Target, an XRE family transcriptional regulator from Sphingomonadales: MSGSRTITRDDDRLDNVHPGSILREDFLIGGEIPVEEVVEGAGIASERIEAILAEQAPVDANIDLRLARYFGISEGFFLGLQIDFDLEEERRAHGDELARIVTRAA

Starting binder, a 118-residue nanobody: QVQLVETGGGLVQPGGSLKLSCAASGSSFRLFNSGWYRQAPGKQRELVATMTIIGKTKSEDSVKGRFTISRDNAKNTVYLQMNSLKPEDTAVYYCNARIYTRRRVNYWGQGTQVTVSS

Backbone model:
Amino acid sequence: MSGSRTITRDDDRLDNVHPGSILREDFLIGGEIPVEEVVEGAGIASERIEAILAEQAPVDANIDLRLARYFGISEGFFLGLQIDFDLEEERRAHGDELARIVTRAA
Amino acid sequence: QVQLVETGGGLVQPGGSLKLSCAASGSSFRLFNSGWYRQAPGKQRELVATMTIIGKTKSEDSVKGRFTISRDNAKNTVYLQMNSLKPEDTAVYYCNARIYTRRRVNYWGQGTQVTVSS
Repeated sequence: MSGSRTITRDDDRLDNVHPGSILREDFLIGGEIPVEEVVEGAGIASERIEAILAEQAPVDANIDLRLARYFGISEGFFLGLQIDFDLEEERRAHGDELARIVTRAA
Repeated sequence: QVQLVETGGGLVQPGGSLKLSCAASGSSFRLFNSGWYRQAPGKQRELVATMTIIGKTKSEDSVKGRFTISRDNAKNTVYLQMNSLKPEDTAVYYCNARIYTRRRVNYWGQGTQVTVSS
């Protein structure tokens, strides 16, 4: 397929993708939504949402459910992004250790 | 691997209507922002309409009120309803989408020709 290339096409940084970057770039900036509206509308304390936007705190279940209701998206959307982030961080930090684990024989 | 395929183009008389479709297919992806662009002969590709992941839309002034972007999340398909078509709308129409597969990547479709002539 001449129009798509998945192994070499990368418009983003090679850095891991934190859920906060997606919330910031694709929801707030892209949607032209000020963070204050999320604080009021989703009932998330300003310091909690700011820490996530700064990529300094994880999304937990409480925040996922509030954002899902507020933005009208599927429950688990942001938790799924968090899972992707956490697994990749772990692979980067402990890859050699993980590689030594032998799969249990079936 | 994600693939975007546009359909629905064709020849139509001025004042007519067409509905373009852009189907995203692949495994383990989420469709983020999407949009339609067009390129007339001898001109640069230009934005027509966009939709964010939360459904917020924007459109170029020249098509405002005539073209409507929409999306069916269950089908991973983005549409462009084009009404009151004019000869100046003649162009190849391209779908673009920002898609997440653990990285955010922009994809383009192959394009579909729209020709408005009497």

The site combined a hydrophobic patch (target Ile22, Phe27, Ile33, Phe71, Phe77 and Leu81) with acidic residues (Glu25, Asp26, Glu32 and Asp84), and all three binder CDR loops reached it. Numbering is sequential along each chain, not an antibody scheme. All structures and binding effects here were computed rather than measured.

## Mutant 1: Lys56Asn/Arg102His

Binder Lys56, in CDR2, lay against target Gly31 and formed a salt bridge with Glu32; binder Arg102, in CDR3, touched target Asp84 near the like-charged Arg91. Following Lys56Asn/Arg102His, the target was predicted to be bound worse than by the starting design, which remained the running best. No reliable pose emerged, but removing two positive charges may have weakened attraction to the acidic site.

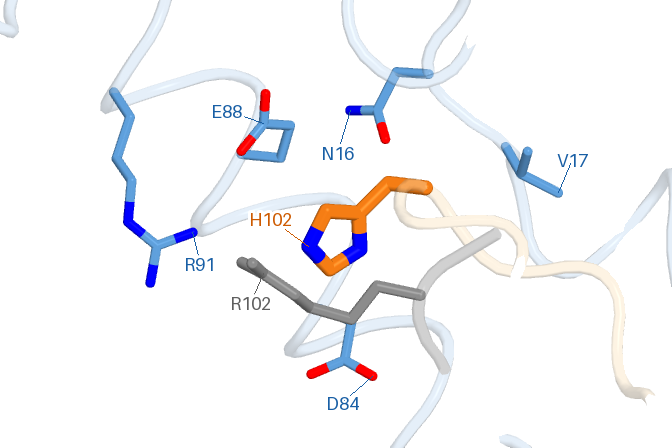
Arg102His, with the old side chain gray, the new one orange, and target residues including Asp84, Glu88 and Arg91 blue. Only one of the repeated predictions is pictured each time, with dashes for its possible hydrogen bonds; the text counts only contacts that most of the models share.

## Mutant 2: Arg102Glu/Asn106Arg

These CDR3 mutations reversed the charge beside target Asp84 and replaced binder Asn106, which had no consistent contact. With both applied, predicted binding went down sharply. The binder could not be placed confidently; repulsion between its Glu102 and target Asp84 was one possible cause.

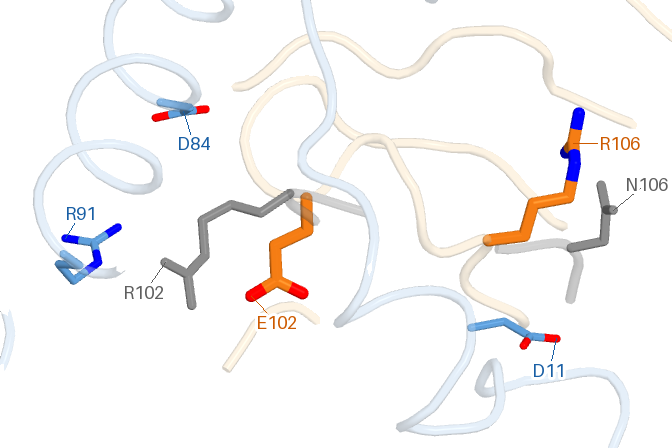
Arg102Glu/Asn106Arg with target Asp11, Asp84 and Arg91.

## Mutant 3: Phe32Leu/Asn33Gly

In CDR1, Phe32 rested on target Ile22, Asp26 and Phe77, while binder Asn33 only grazed target Asp26. The prediction for this pair was favorable, and it became the running best. Binder Leu32 kept target Ile22 and Asp26 but not Phe77, and binder Gly33 made no steady contact. Smaller residues may have seated the loop better, although their contributions were not separated here.

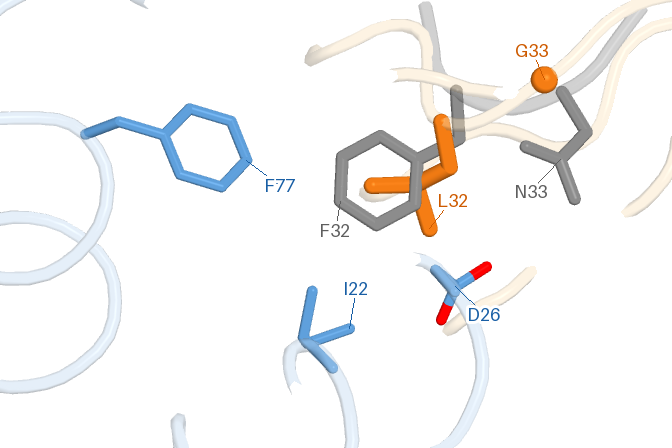
Phe32Leu/Asn33Gly with target Ile22, Asp26 and Phe77.

## Mutant 4: Ile54His

Ile54, in CDR2, nestled among target Phe27, Gly31, Ile33 and Phe71. Ile54His was evaluated, and the computed call was strongly unfavorable. Histidine retained only the two phenylalanines, suggesting that a flat, polar ring fitted this hydrophobic spot less well than a branched aliphatic chain.

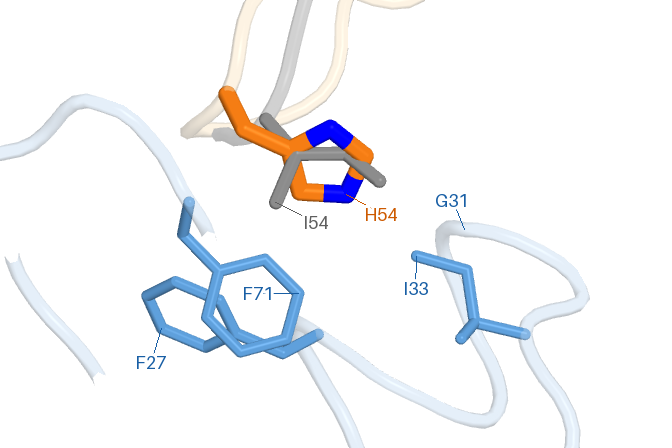
Ile54His with target Phe27, Gly31, Ile33 and Phe71.

## Mutant 5: Ile54Asn/Arg102Tyr

The same isoleucine was replaced along with binder Arg102, which now formed a salt bridge with target Asp84. Following these mutations, the target was expected to be bound far worse than by the running best. There was no dependable pose, but lost hydrophobic packing and lost charge pairing could both have contributed.

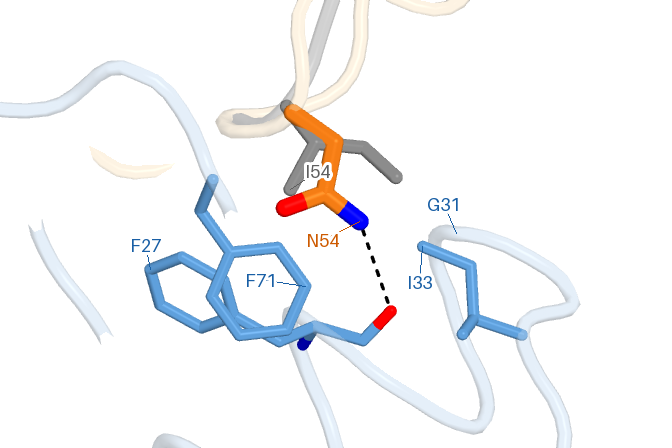
Ile54Asn with target Phe27, Gly31, Ile33 and Phe71.

## Mutant 6: Thr52Asn/Arg104Phe

Thr52, in CDR2, touched target Gly30; Arg104, in CDR3, hydrogen-bonded to target Ser21, lay against Ile22 and paired with Asp26. When both were mutated, modelled binding fell steeply. In a shifted pose, binder Asn52 hydrogen-bonded to the target Gly30 backbone and binder Phe104 met target Leu81. Binder Leu32 left target Ile22 and Asp26 for Phe77, and binder Arg102 lost its salt bridge, so the rearrangement apparently cost more than it gained.

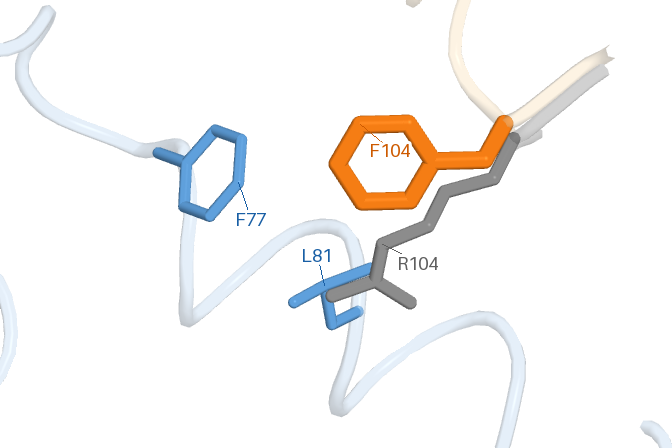
Arg104Phe with target Phe77 and Leu81, the old binder overlaid on the new pose.

## Mutant 7: Arg104Phe

Here binder Arg104, the partner of target Ser21, Ile22 and Asp26, was replaced alone. The predicted effect was unfavorable, though less so than with Thr52Asn. The ring contacted target Val17 and Ile22, while binder Leu32 lost its hold on the latter. The bulky side chain may have crowded the leucine without repaying the lost polar bonds.

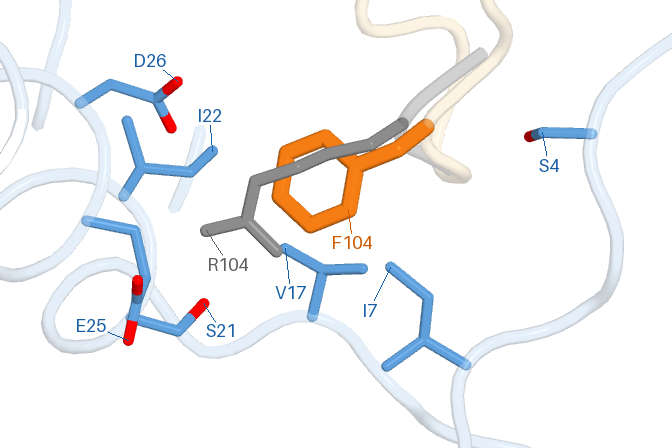
Arg104Phe with target Val17, Ser21, Ile22, Glu25 and Asp26.

## Mutant 8: Leu32Asn/Arg98Pro

Binder Leu32 touched target Ile22 and Asp26, and Arg98, in CDR3, formed a salt bridge with that aspartate. On evaluation, the computed call for the pair was strongly unfavorable. The pose was uncertain, but asparagine offered less hydrophobic surface, and proline removed a charge and may have distorted CDR3.

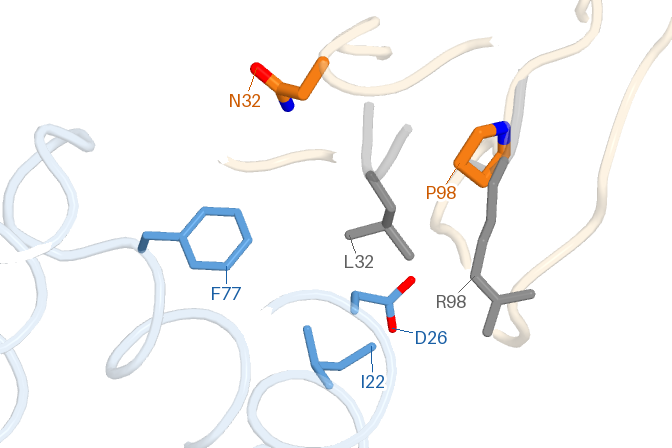
Leu32Asn/Arg98Pro overlaid on the earlier pose, with target Ile22, Asp26 and Phe77.

## Mutant 9: Arg30Phe/Leu32Lys

Arg30, in CDR1, lay along target Phe77 and Leu81 and hydrogen-bonded to the Phe77 backbone; binder Leu32 covered target Ile22 and Asp26. Following both mutations, the target was predicted to be bound far worse than by the running best. No trustworthy pose was available to explain this, although burying lysine's charge against target Ile22 could have been costly.

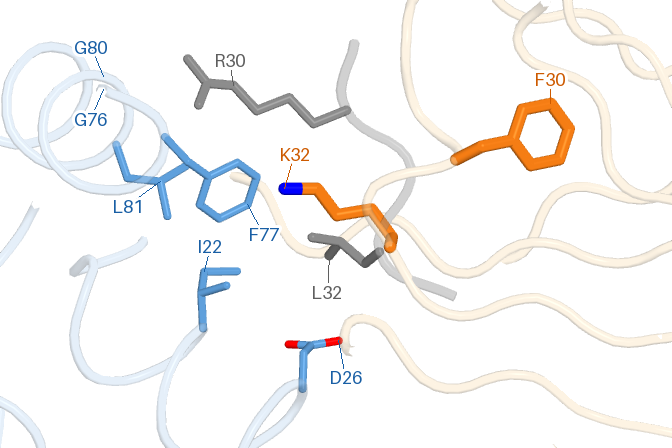
Arg30Phe/Leu32Lys overlaid on the earlier pose, with target Ile22, Asp26, Phe77 and Leu81.

## Mutant 10: Leu32Phe/Tyr100Phe

This pair restored phenylalanine beside target Ile22 and Asp26 and altered Tyr100, in CDR3, which touched target Val17 and Leu81 and hydrogen-bonded to Asp84. With it applied, expected binding dropped sharply. Binder Phe32 regained target Phe77, and binder Phe100 kept its packing but not the hydrogen bond. The pose moved and binder Arg102 lost its salt bridge. Added bulk, weaker anchoring at target Asp84, or both could have been responsible.

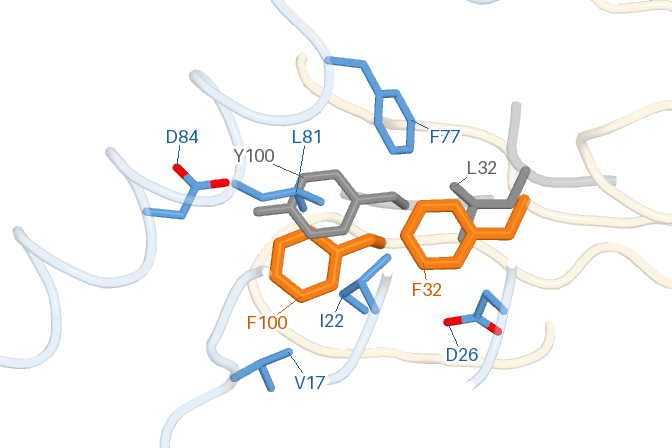
Leu32Phe/Tyr100Phe with target Val17, Ile22, Asp26, Phe77, Leu81 and Asp84.

## Mutant 11: Leu32Arg/Ile54Glu

Charged residues replaced binder Leu32, on target Ile22 and Asp26, and binder Ile54, in the cluster around target Phe27. The prediction was strongly unfavorable. No convincing pose resulted, plausibly because charged groups shed water at a cost that hydrophobic neighbors cannot repay.

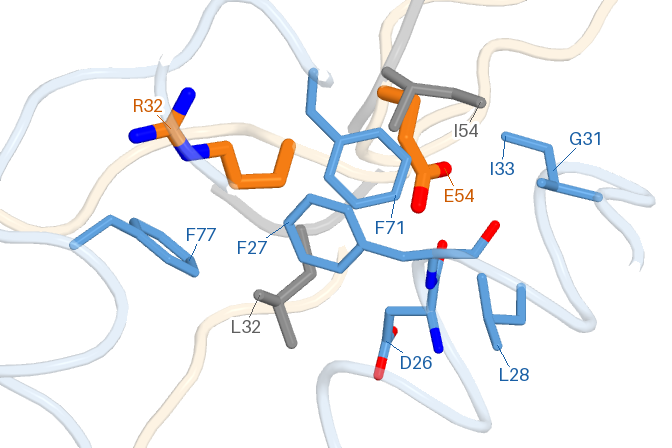
Leu32Arg/Ile54Glu overlaid on the earlier pose, with target Asp26, Phe27, Ile33, Phe71 and Phe77.

## Mutant 12: Ile53Glu/Ile54Leu

Ile53, in CDR2, contacted target Phe27 and Phe77, while binder Ile54 met target Phe27, Gly31, Ile33 and Phe71. The pair was evaluated, and the modelled call was strongly unfavorable. The pose remained unresolved. Glutamate against aromatic rings seemed the likelier cause, but leucine's different branching could not be excluded.

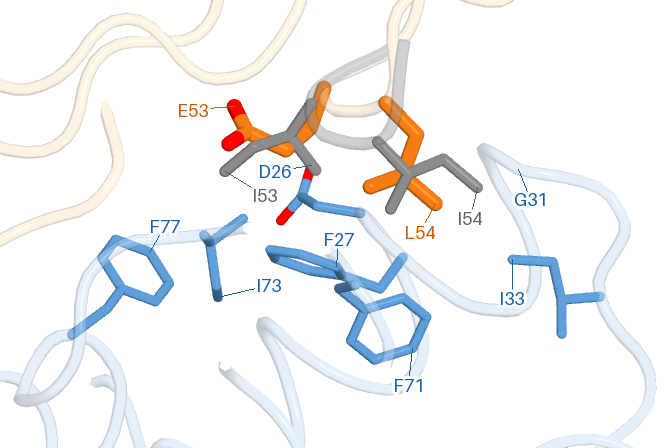
Ile53Glu/Ile54Leu with target Phe27, Ile33, Phe71 and Phe77.

## Mutant 13: Arg30Ile/Lys56Phe

Binder Arg30 contacted target Phe77 and Leu81, and binder Lys56 lay over target Gly31 and paired with Glu32. Following Arg30Ile/Lys56Phe, the target was predicted to be bound better than by the running best, and both mutations were carried forward. Binder Ile30 kept target Phe77, and binder Phe56 covered target Gly31 and Glu32. Nonpolar packing apparently outweighed the lost hydrogen bond and salt bridge, though neither mutation was tested alone.

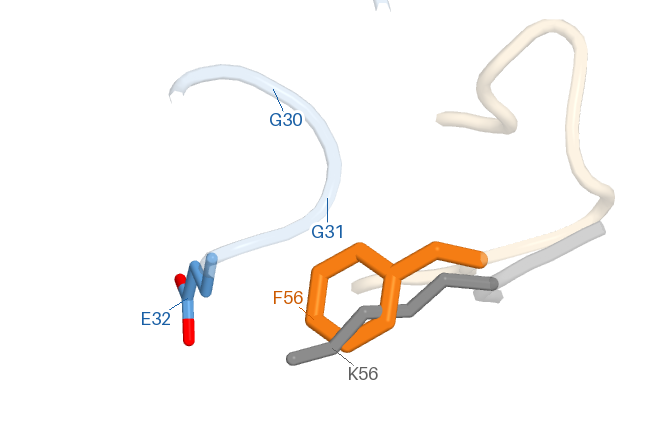
Lys56Phe with target Gly30, Gly31 and Glu32.

## Mutant 14: Leu32Phe

Binder Leu32 still rested on target Ile22 and Asp26. When Leu32Phe alone was applied, computed binding went down steeply. The ring touched target Ile22 and Phe77 but lost Asp26. Leucine therefore appeared to fit this space better, at least alongside binder Gly33.

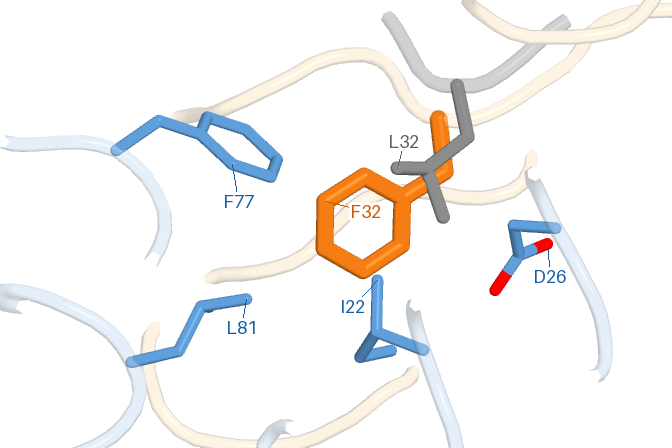
Leu32Phe with target Ile22, Asp26, Phe77 and Leu81.

## Mutant 15: Arg104Val

In the running best, Arg104 hydrogen-bonded to target Ser21 and formed salt bridges with Glu25 and Asp26. The predicted effect of Arg104Val was favorable, making this the new running best. The pose shifted, valine met target Val17, and binder Arg98 gained packing against target Asp26. Compact valine may have allowed a closer fit than phenylalanine, although the two were tested in different backgrounds.

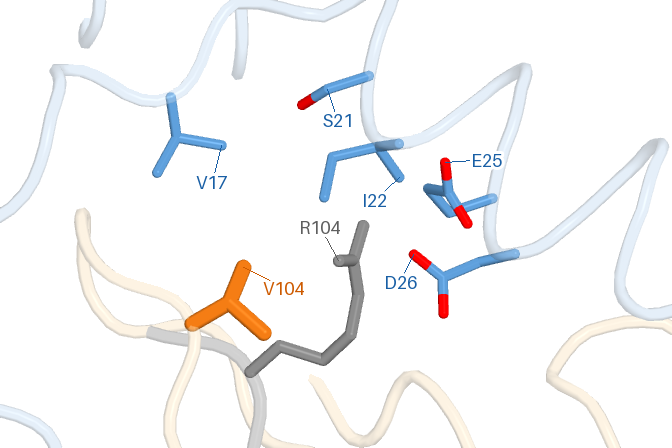
Arg104Val with target Val17, Ser21, Ile22, Glu25 and Asp26.

## Mutant 16: Tyr100Met

Binder Tyr100 lay against target Val17, Leu81 and Asp84, hydrogen-bonding to the aspartate. Tyr100Met was evaluated, and the computed call was unfavorable. Methionine kept both hydrophobic partners but lost target Asp84, against which binder Arg102 also stopped packing. As with Tyr100Phe, the missing hydroxyl may have loosened this end of the interface.

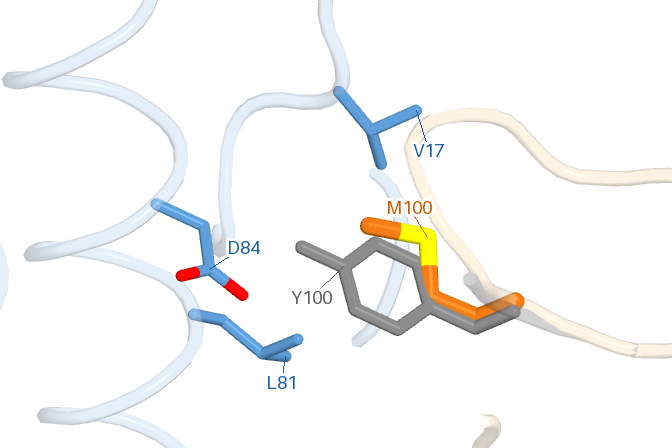
Tyr100Met with target Val17, Leu81 and Asp84.

## What the predictions favored

The overall best was mutant 15, carrying Arg30Ile/Phe32Leu/Asn33Gly/Lys56Phe/Arg104Val. It was predicted to bind far better than the starting design, with a confidently modelled interface.

Final sequence: QVQLVETGGGLVQPGGSLKLSCAASGSSFILLGSGWYRQAPGKQRELVATMTIIGFTKSEDSVKGRFTISRDNAKNTVYLQMNSLKPEDTAVYYCNARIYTRRVVNYWGQGTQVTVSS

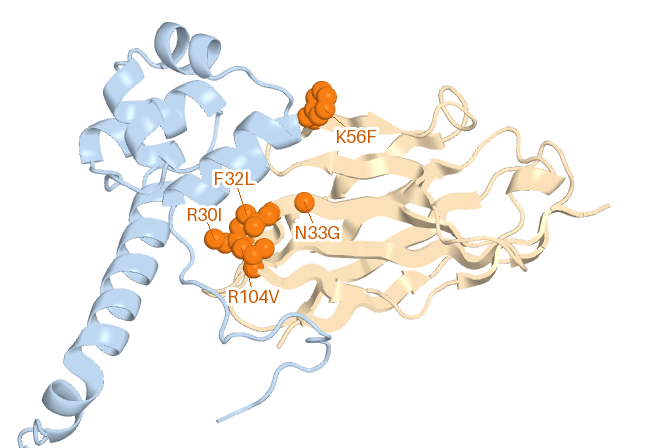
The final complex, with the target pale blue, the binder pale orange and side chains differing from the start as orange spheres.

The predictions favored medium-sized aliphatic residues on the hydrophobic patch: binder Leu32 against target Ile22, and binder Ile53 and Ile54 among target Phe27, Phe71 and Phe77. Around these, they favored nonpolar replacements for some long basic side chains, namely binder Ile30 and Phe56 as a pair, and compact Val104 beside target Val17.

The preferred design kept polar partners for the target's acids: binder Arg98 for Asp26, Lys58 for Glu32, Tyr100 and Arg102 for Asp84, and Arg103 for Glu88. Of these, only Tyr100 was mutated alone.

The predictions argued against phenylalanine at binder positions 32 and 104, histidine at 54 and methionine at 100. On the weaker evidence of double mutants, they also discouraged polar or charged residues at 32, 53 and 54, and the removal of Arg98 or Arg102.